# Designing a helical minibinder against aspartate-ammonia lyase

The surface covered by this binder centers on a helix near the N-terminus of the target, aspartate-ammonia lyase from Bacteroidota. The helix presents aliphatic and aromatic side chains among small polar ones, with loops and strands alongside. All structures and binding outcomes described here are computed predictions, and none comes from an assay.

The target sequence, which may be a single domain of the protein: MNNTYNLTGNAGEYFVCSELSKLNILPLLTPKNNPLFDIIATNHDGSKHVAIQVKTMGLKNEQGWKLSTGITTRKNNPNLFLALVNLKVNAPNEFYIYQYDDFVNRVNEVYISYIEKPHSRTKEPKKDVKFRWFNFSDFNEDDKSRKNDWSLIINNLI

The starting design, an 84-residue minibinder: SKDYTPEEMEEIVIVLRMIIVALATIIKDQAKDGPFSPLVKKLLKAQIKTIKKWIDKYIKDPNSPDYKKFMSELDEEEAFVDKN

The binder's first helix lays Val15, Leu16, Met18, Ile19 and Ala22 against a patch that includes target Leu7, Ala11, Tyr14 and Phe15. Its second helix contributes Gln47, Ile51, Trp54 and Tyr58. Each variant is built on, and compared with, the best design so far, called the working design.

## The first helix and its partners

The mutation p.Asp33Gln is predicted to improve binding. At the far end of the first helix, binder Asp33 rests against target His44 and hydrogen bonds to it, whereas the longer, neutral glutamine lies against target Asn24. Nearby, binder Gln30 gains hydrogen bonds to target Ser21 and the backbone of target Ile25. These may account for the gain, even though bonds to target Asn3 and Thr4 disappear at the other end of the interface. Gln33 is carried forward.

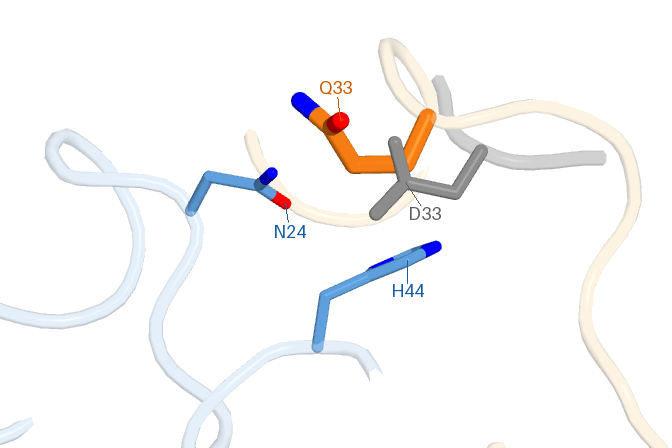
The p.Asp33Gln site, with the old side chain in gray, the new one in orange, and target Asn24 and His44 in blue. Each close-up shows one of several predicted models, with close polar atoms joined by dashes; some don't hold up in repeat predictions, and the text doesn't count them.

With p.Val15Leu, the variant is favored by the calculation. Binder Val15 touches target Leu7 in the working design, while leucine, one carbon longer, also reaches target Thr8 and Leu59. Binder Ile12 gains contact with target Leu7 too. The extra reach probably fills this largely nonpolar site more completely, and Leu15 joins the working design.

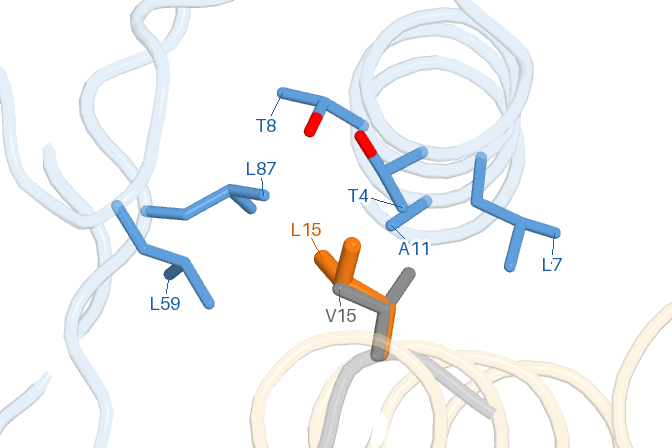
The p.Val15Leu mutation among target Leu7, Thr8, Ala11 and Leu59.

Introducing p.Gln30Phe is predicted to impair binding. The ring lies against target Ser21, Leu26 and Pro27, but it cannot replace the glutamine's hydrogen bonds to target Ser21 and the Ile25 backbone. Binder Thr25 and Gln33 also lose their respective contacts with target Ser18 and Asn24. Added nonpolar surface seems a poor exchange for a well-placed amide, so Gln30 stays.

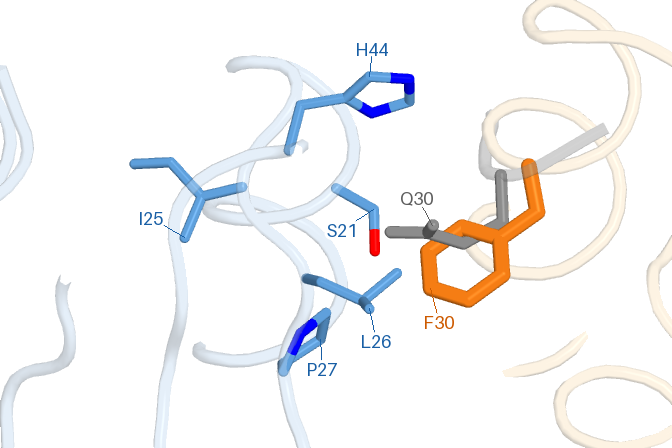
The p.Gln30Phe mutation beside target Ser21, Ile25, Leu26 and Pro27.

## Along the target helix

The variant p.Lys57Ser leaves predicted binding about the same. Binder Lys57, on the second helix, only grazes target Asn3, and the shorter serine has no lasting contact with the target. There is apparently little to lose here, and the working design keeps lysine.

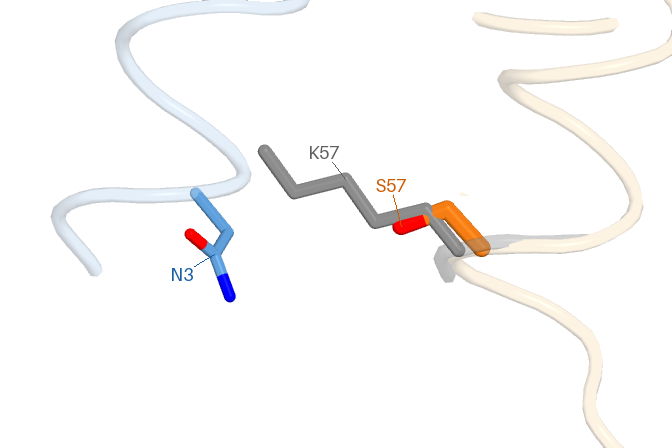
The p.Lys57Ser mutation near target Asn3.

Together, p.Leu15Glu and p.Ala22Pro are strongly disfavored by the calculation. Binder Glu15 still meets target Leu7 and Leu59 and adds a hydrogen bond to target Thr8. Binder Pro22 keeps alanine's contacts with target Tyr14 and Phe15, and binder Glu11 even gains a salt bridge to target Lys60, although binder Ile12 and Gln47 lose some packing.

General chemistry suggests costs that these contacts do not show. Moving a carboxylate from water into nonpolar surroundings is expensive, and proline within a helix lacks the backbone NH that helical hydrogen bonding needs. Either mutation or both could be responsible, and neither is kept.

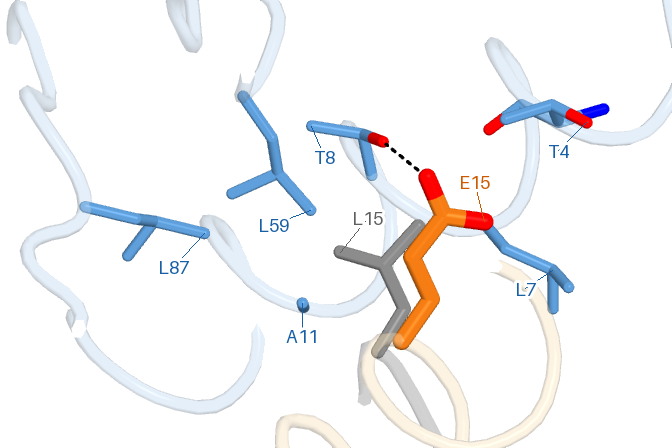
The p.Leu15Glu mutation among target Leu7, Thr8, Ala11 and Leu59.

For p.Tyr58Trp, the calculation finds no appreciable difference. On the second helix, binder Tyr58 touches target Asn3 and Leu7 and hydrogen bonds to the Asn3 backbone. Tryptophan gives up that bond and adds contact with target Thr4. Meanwhile, target Leu7 gains binder Ile19 as a partner but loses Ile12 and Trp54. The larger ring seems merely to redistribute the packing, and Tyr58 remains.

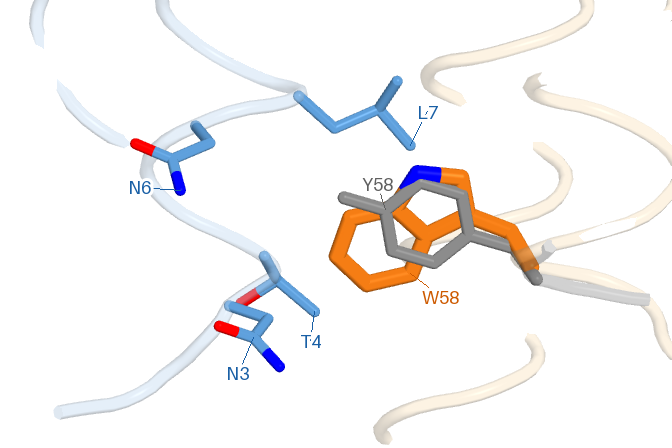
The p.Tyr58Trp mutation beside target Asn3, Thr4, Asn6 and Leu7.

The mutation p.Leu16Ala is disfavored by the calculation. Binder Leu16 sits against target Leu7, which alanine's methyl group can hardly reach. Binder Ile19 picks up contact with that leucine, but binder Ile12 loses it, and packing also thins at target Tyr14 and Ser21. The likely cost is a gap in the hydrophobic cluster around target Leu7. Leu16 is retained.

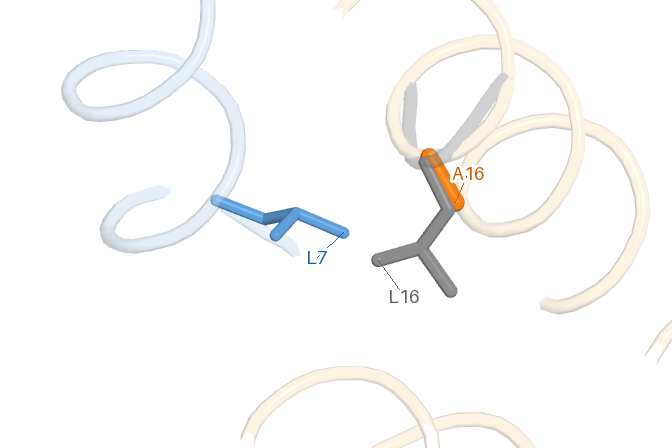
The p.Leu16Ala mutation next to target Leu7.

Combining p.Leu15Ile with p.Gln30Leu is predicted to impair binding severely. Binder Ile15 keeps target Leu7 and Leu59 but misses Thr8, perhaps because isoleucine branches closer to the backbone than leucine does. Binder Leu30 touches target Leu26 and forfeits the hydrogen bonds to target Ser21 and Ile25. Some packing on target Leu7, Asn10 and Tyr14 is also lost, and new hydrogen bonds to target Asn3 and Thr4 evidently do not compensate. This variant alone cannot divide the cost between its mutations, and both are dropped.

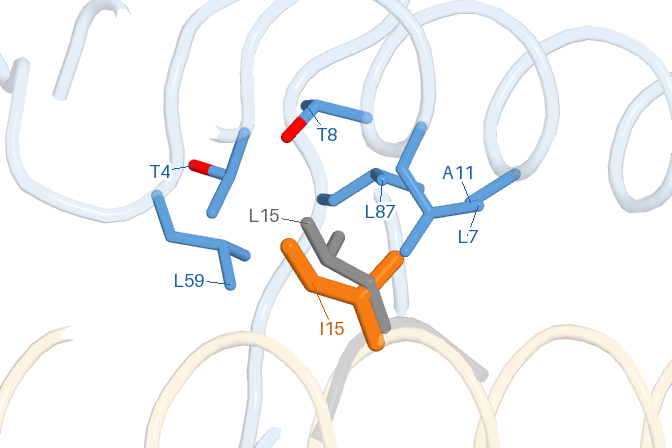
The p.Leu15Ile mutation among target Leu7, Thr8, Ala11 and Leu59.

On its own, p.Gln30Leu is predicted to impair binding, though less than the pair does. Leucine only brushes target Ser21, Leu26 and Pro27 and makes none of the glutamine's side-chain hydrogen bonds. An aromatic and an aliphatic replacement have now both fared worse, which points to the value of the polar amide. The larger loss for the pair also suggests that binder Ile15 adds a cost, at least alongside Leu30. The working design keeps Gln30.

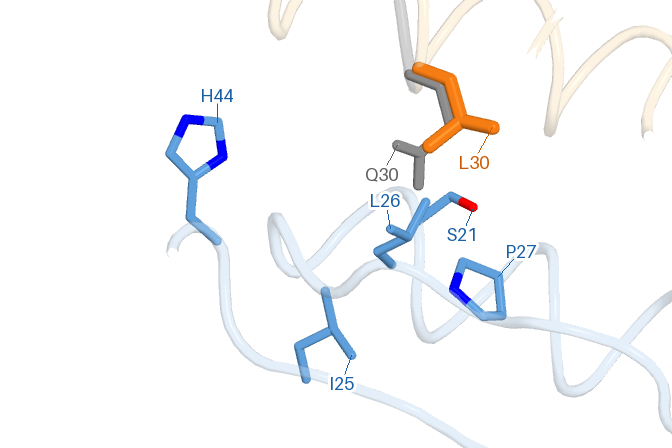
The p.Gln30Leu mutation beside target Ser21, Ile25, Leu26 and Pro27.

## The binder's N-terminal loop

Predicted binding holds steady with p.Tyr4Phe. In the working design, binder Tyr4 has only glancing contact with target Asn3, and phenylalanine behaves likewise. The hydroxyl group appears to contribute little in this setting, and the mutation is not adopted.

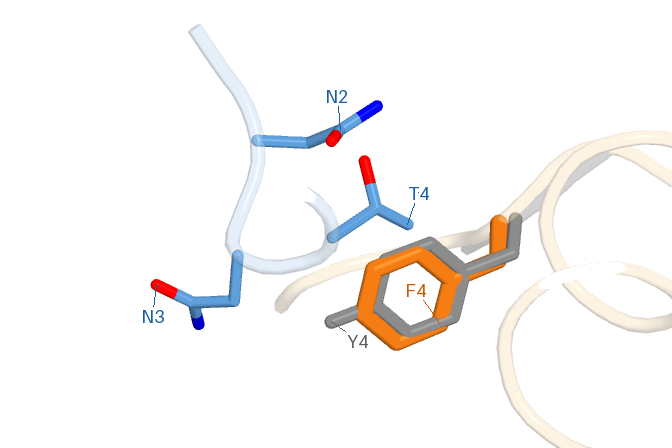
The p.Tyr4Phe mutation near target Asn2, Asn3 and Thr4.

The variant p.Lys2Arg is neutral in the calculation. Arginine preserves the positive charge and offers more hydrogen bond donors, but neither side chain holds a stable contact with the target from this loop position. Binder Lys2 stays.

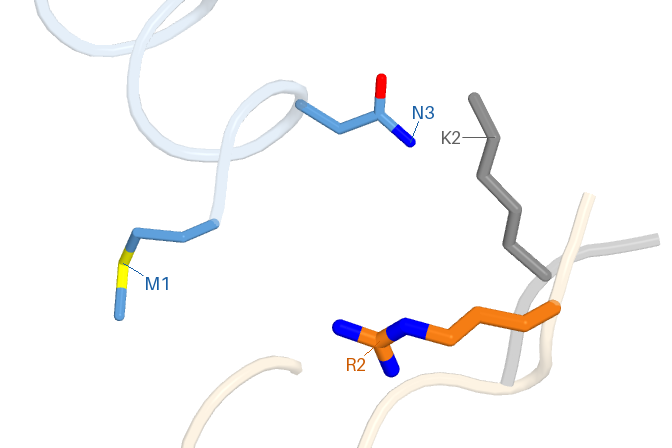
The p.Lys2Arg mutation near target Met1 and Asn3.

With p.Tyr4Val, predicted binding is essentially unchanged. Valine skims target Asn3 much as tyrosine does. Removing the whole ring matters no more than removing its hydroxyl, so binder position 4 does not seem to need an aromatic residue. The working design keeps tyrosine.

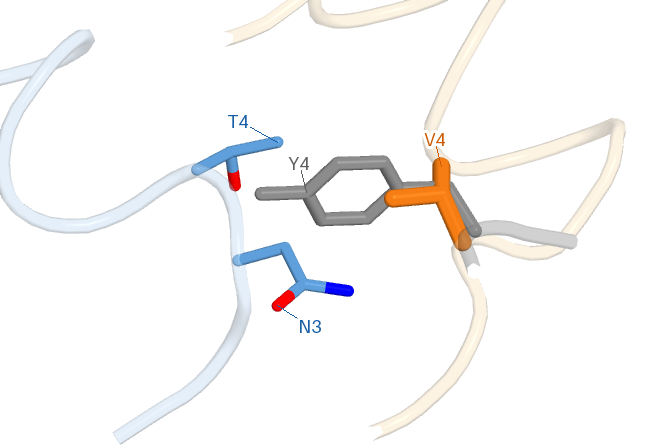
The p.Tyr4Val mutation near target Asn3 and Thr4.

## The two binder helices and the loop between them

The mutation p.Ala46Gln makes little difference to predicted binding. Neither alanine nor the longer glutamine engages the target from this spot on the second helix. Binder Thr25 loses contact with target Ser18 at no evident cost, and Ala46 is retained.

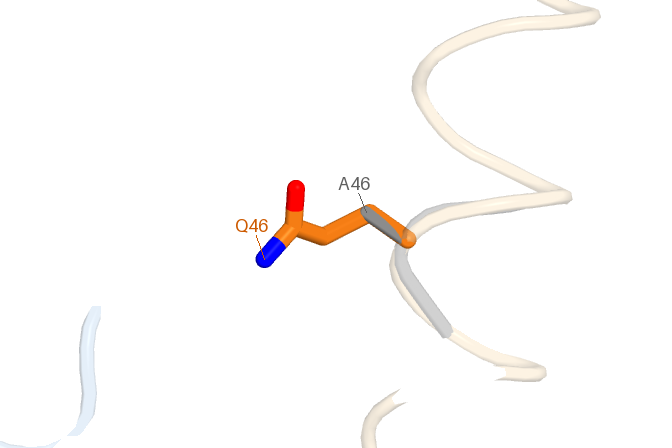
The p.Ala46Gln mutation, with no target residue close enough to be drawn.

Next door, p.Gln47Asp is neither favored nor disfavored by the calculation. Aspartate is shorter and charged, yet like glutamine it rests against target Tyr14 and hydrogen bonds to it. Preserving that interaction may explain the tolerance, despite some lost packing by binder Ile12, Leu23 and Thr25. Gln47 remains in place.

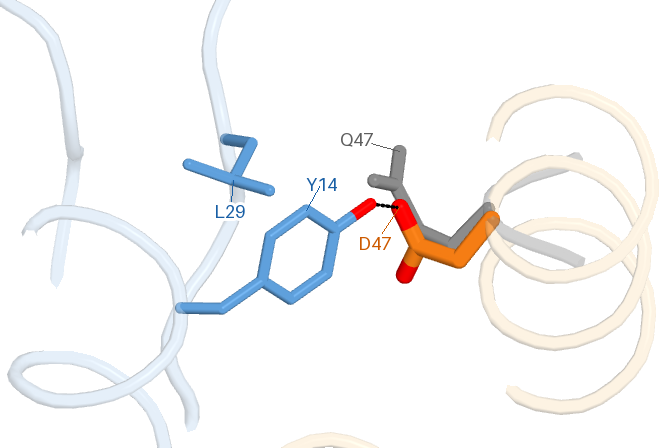
The p.Gln47Asp mutation beside target Tyr14 and Leu29.

For p.Glu8Ala, predicted binding stays level. Binder Glu8, early in the first helix, makes only marginal contact with target Thr4, and alanine makes none that persists. The carboxylate appears dispensable, but removing it brings no gain, so the mutation is set aside.

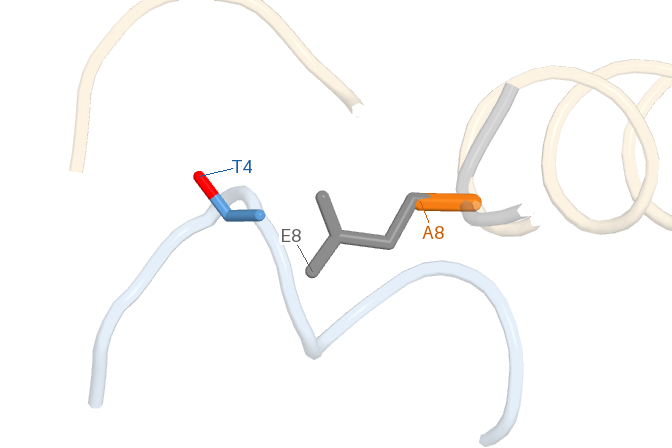
The p.Glu8Ala mutation near target Thr4.

The pair p.Ile26Thr and p.Pro35Phe is predicted to improve binding. In the first helix, binder Ile26 lies against target Cys17 and Ser18, and threonine trades this packing for a hydrogen bond to the Ser18 backbone. In the connecting loop, binder Pro35 has no regular target partner, whereas phenylalanine spreads across target Asn24, Ile25, Leu26 and His44.

The neighbors adjust as well. The backbone of binder Gln33 gains a hydrogen bond to target His44. Binder Gln30 loses its packing against target Ser21 and its bond to target Ile25, but keeps its hydrogen bond to Ser21. The new aromatic contact and the threonine's hydrogen bond are both plausible sources of the gain, and their effects cannot be separated here. Both mutations enter the working design.

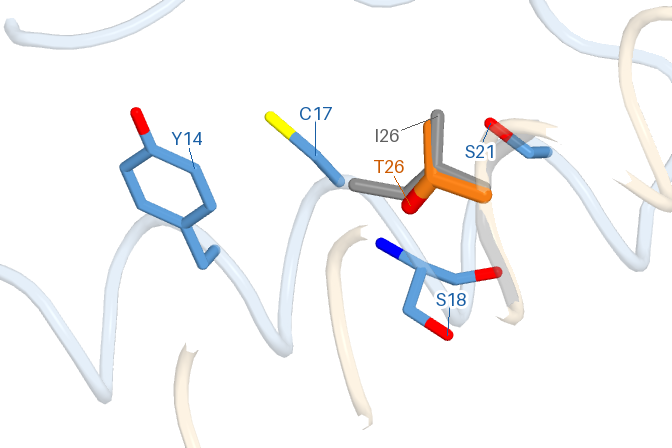
The p.Ile26Thr mutation beside target Tyr14, Cys17, Ser18 and Ser21.

Making p.Leu23Phe and p.Trp54Ser together has no clear effect on predicted binding. Binder Phe23 meets target Tyr14 as leucine does, while serine abandons the tryptophan's contacts with target Leu7, Asn10 and Tyr14. Binder Met18 and Ile19 newly reach target Val89 and Leu7, respectively, and binder Gln47 leaves target Leu29. Compensation is possible, but the contacts do not fully explain why losing so large a side chain is tolerated. Neither mutation is carried forward.

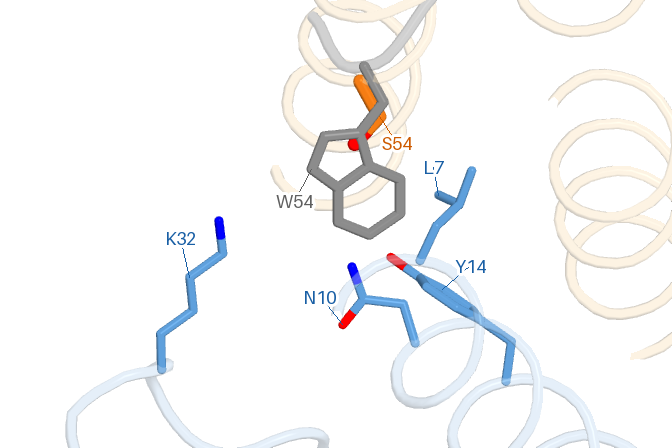
The p.Trp54Ser mutation near target Leu7, Asn10, Tyr14 and Lys32.

The variant p.Tyr58Phe comes out about even in the calculation. Phenylalanine preserves packing against target Asn3 and Leu7 but lacks the hydroxyl that bonds to the Asn3 backbone. Binder Tyr4 also loses its packing against that asparagine. As with tryptophan at position 58, the hydrogen bond seems expendable. Tyr58 stays.

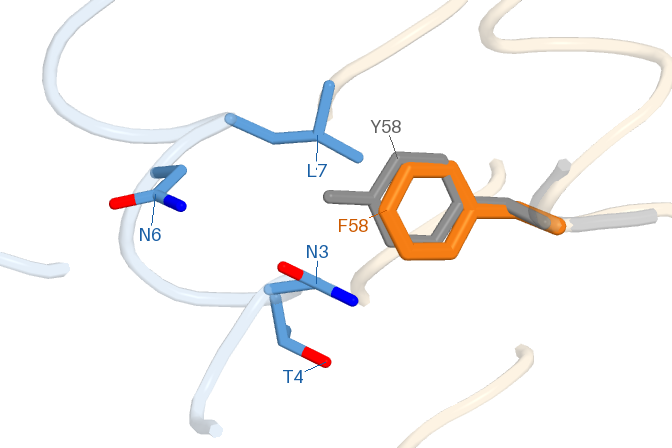
The p.Tyr58Phe mutation beside target Asn3, Thr4, Asn6 and Leu7.

## The interface as a whole

The best design overall carries p.Val15Leu, p.Ile26Thr, p.Asp33Gln and p.Pro35Phe. It is predicted to bind far better than the starting design, and its interface is modelled with confidence.

Its sequence: SKDYTPEEMEEIVILLRMIIVALATTIKDQAKQGFFSPLVKKLLKAQIKTIKKWIDKYIKDPNSPDYKKFMSELDEEEAFVDKN

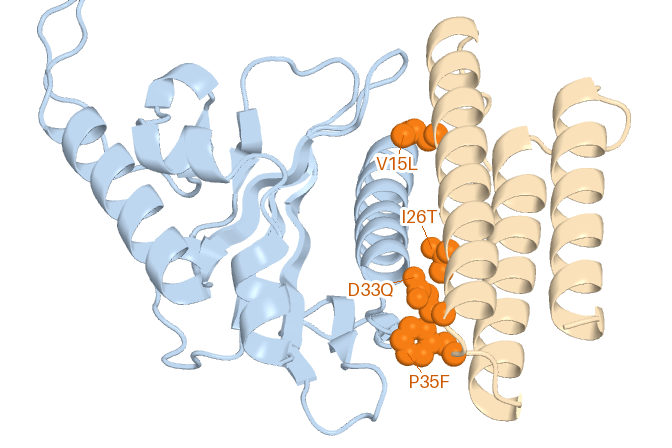
The whole final complex, with the target in pale blue, the binder in pale orange, and side chains that differ from the start as orange spheres.

The predictions favor a close-fitting hydrophobic face against the target helix. Leucines at binder positions 15 and 16 cover target Leu7, with Leu15 extending to target Thr8 and Leu59. Binder Met18, Ile19, Ala22, Leu23 and Ile51 continue this face around target Tyr14 and Phe15, although their individual contributions are untested.

Farther along, the predictions favor glutamine at binder position 30, hydrogen bonded to target Ser21, and glutamine over aspartate at position 33. They also favor, as a pair, a small hydroxyl-bearing threonine at binder position 26 and an aromatic ring at position 35, which covers target Asn24 to Leu26 and His44. Binder positions 2, 4, 8, 46, 47, 57 and 58 tolerate the replacements tried without benefiting from them.

The calculation argues against trimming binder Leu16 to alanine or replacing the amide of Gln30 with a nonpolar group. It most strongly disfavors two combinations in the binder: isoleucine at 15 with leucine at 30, and a negative charge at 15 with a mid-helix proline at 22.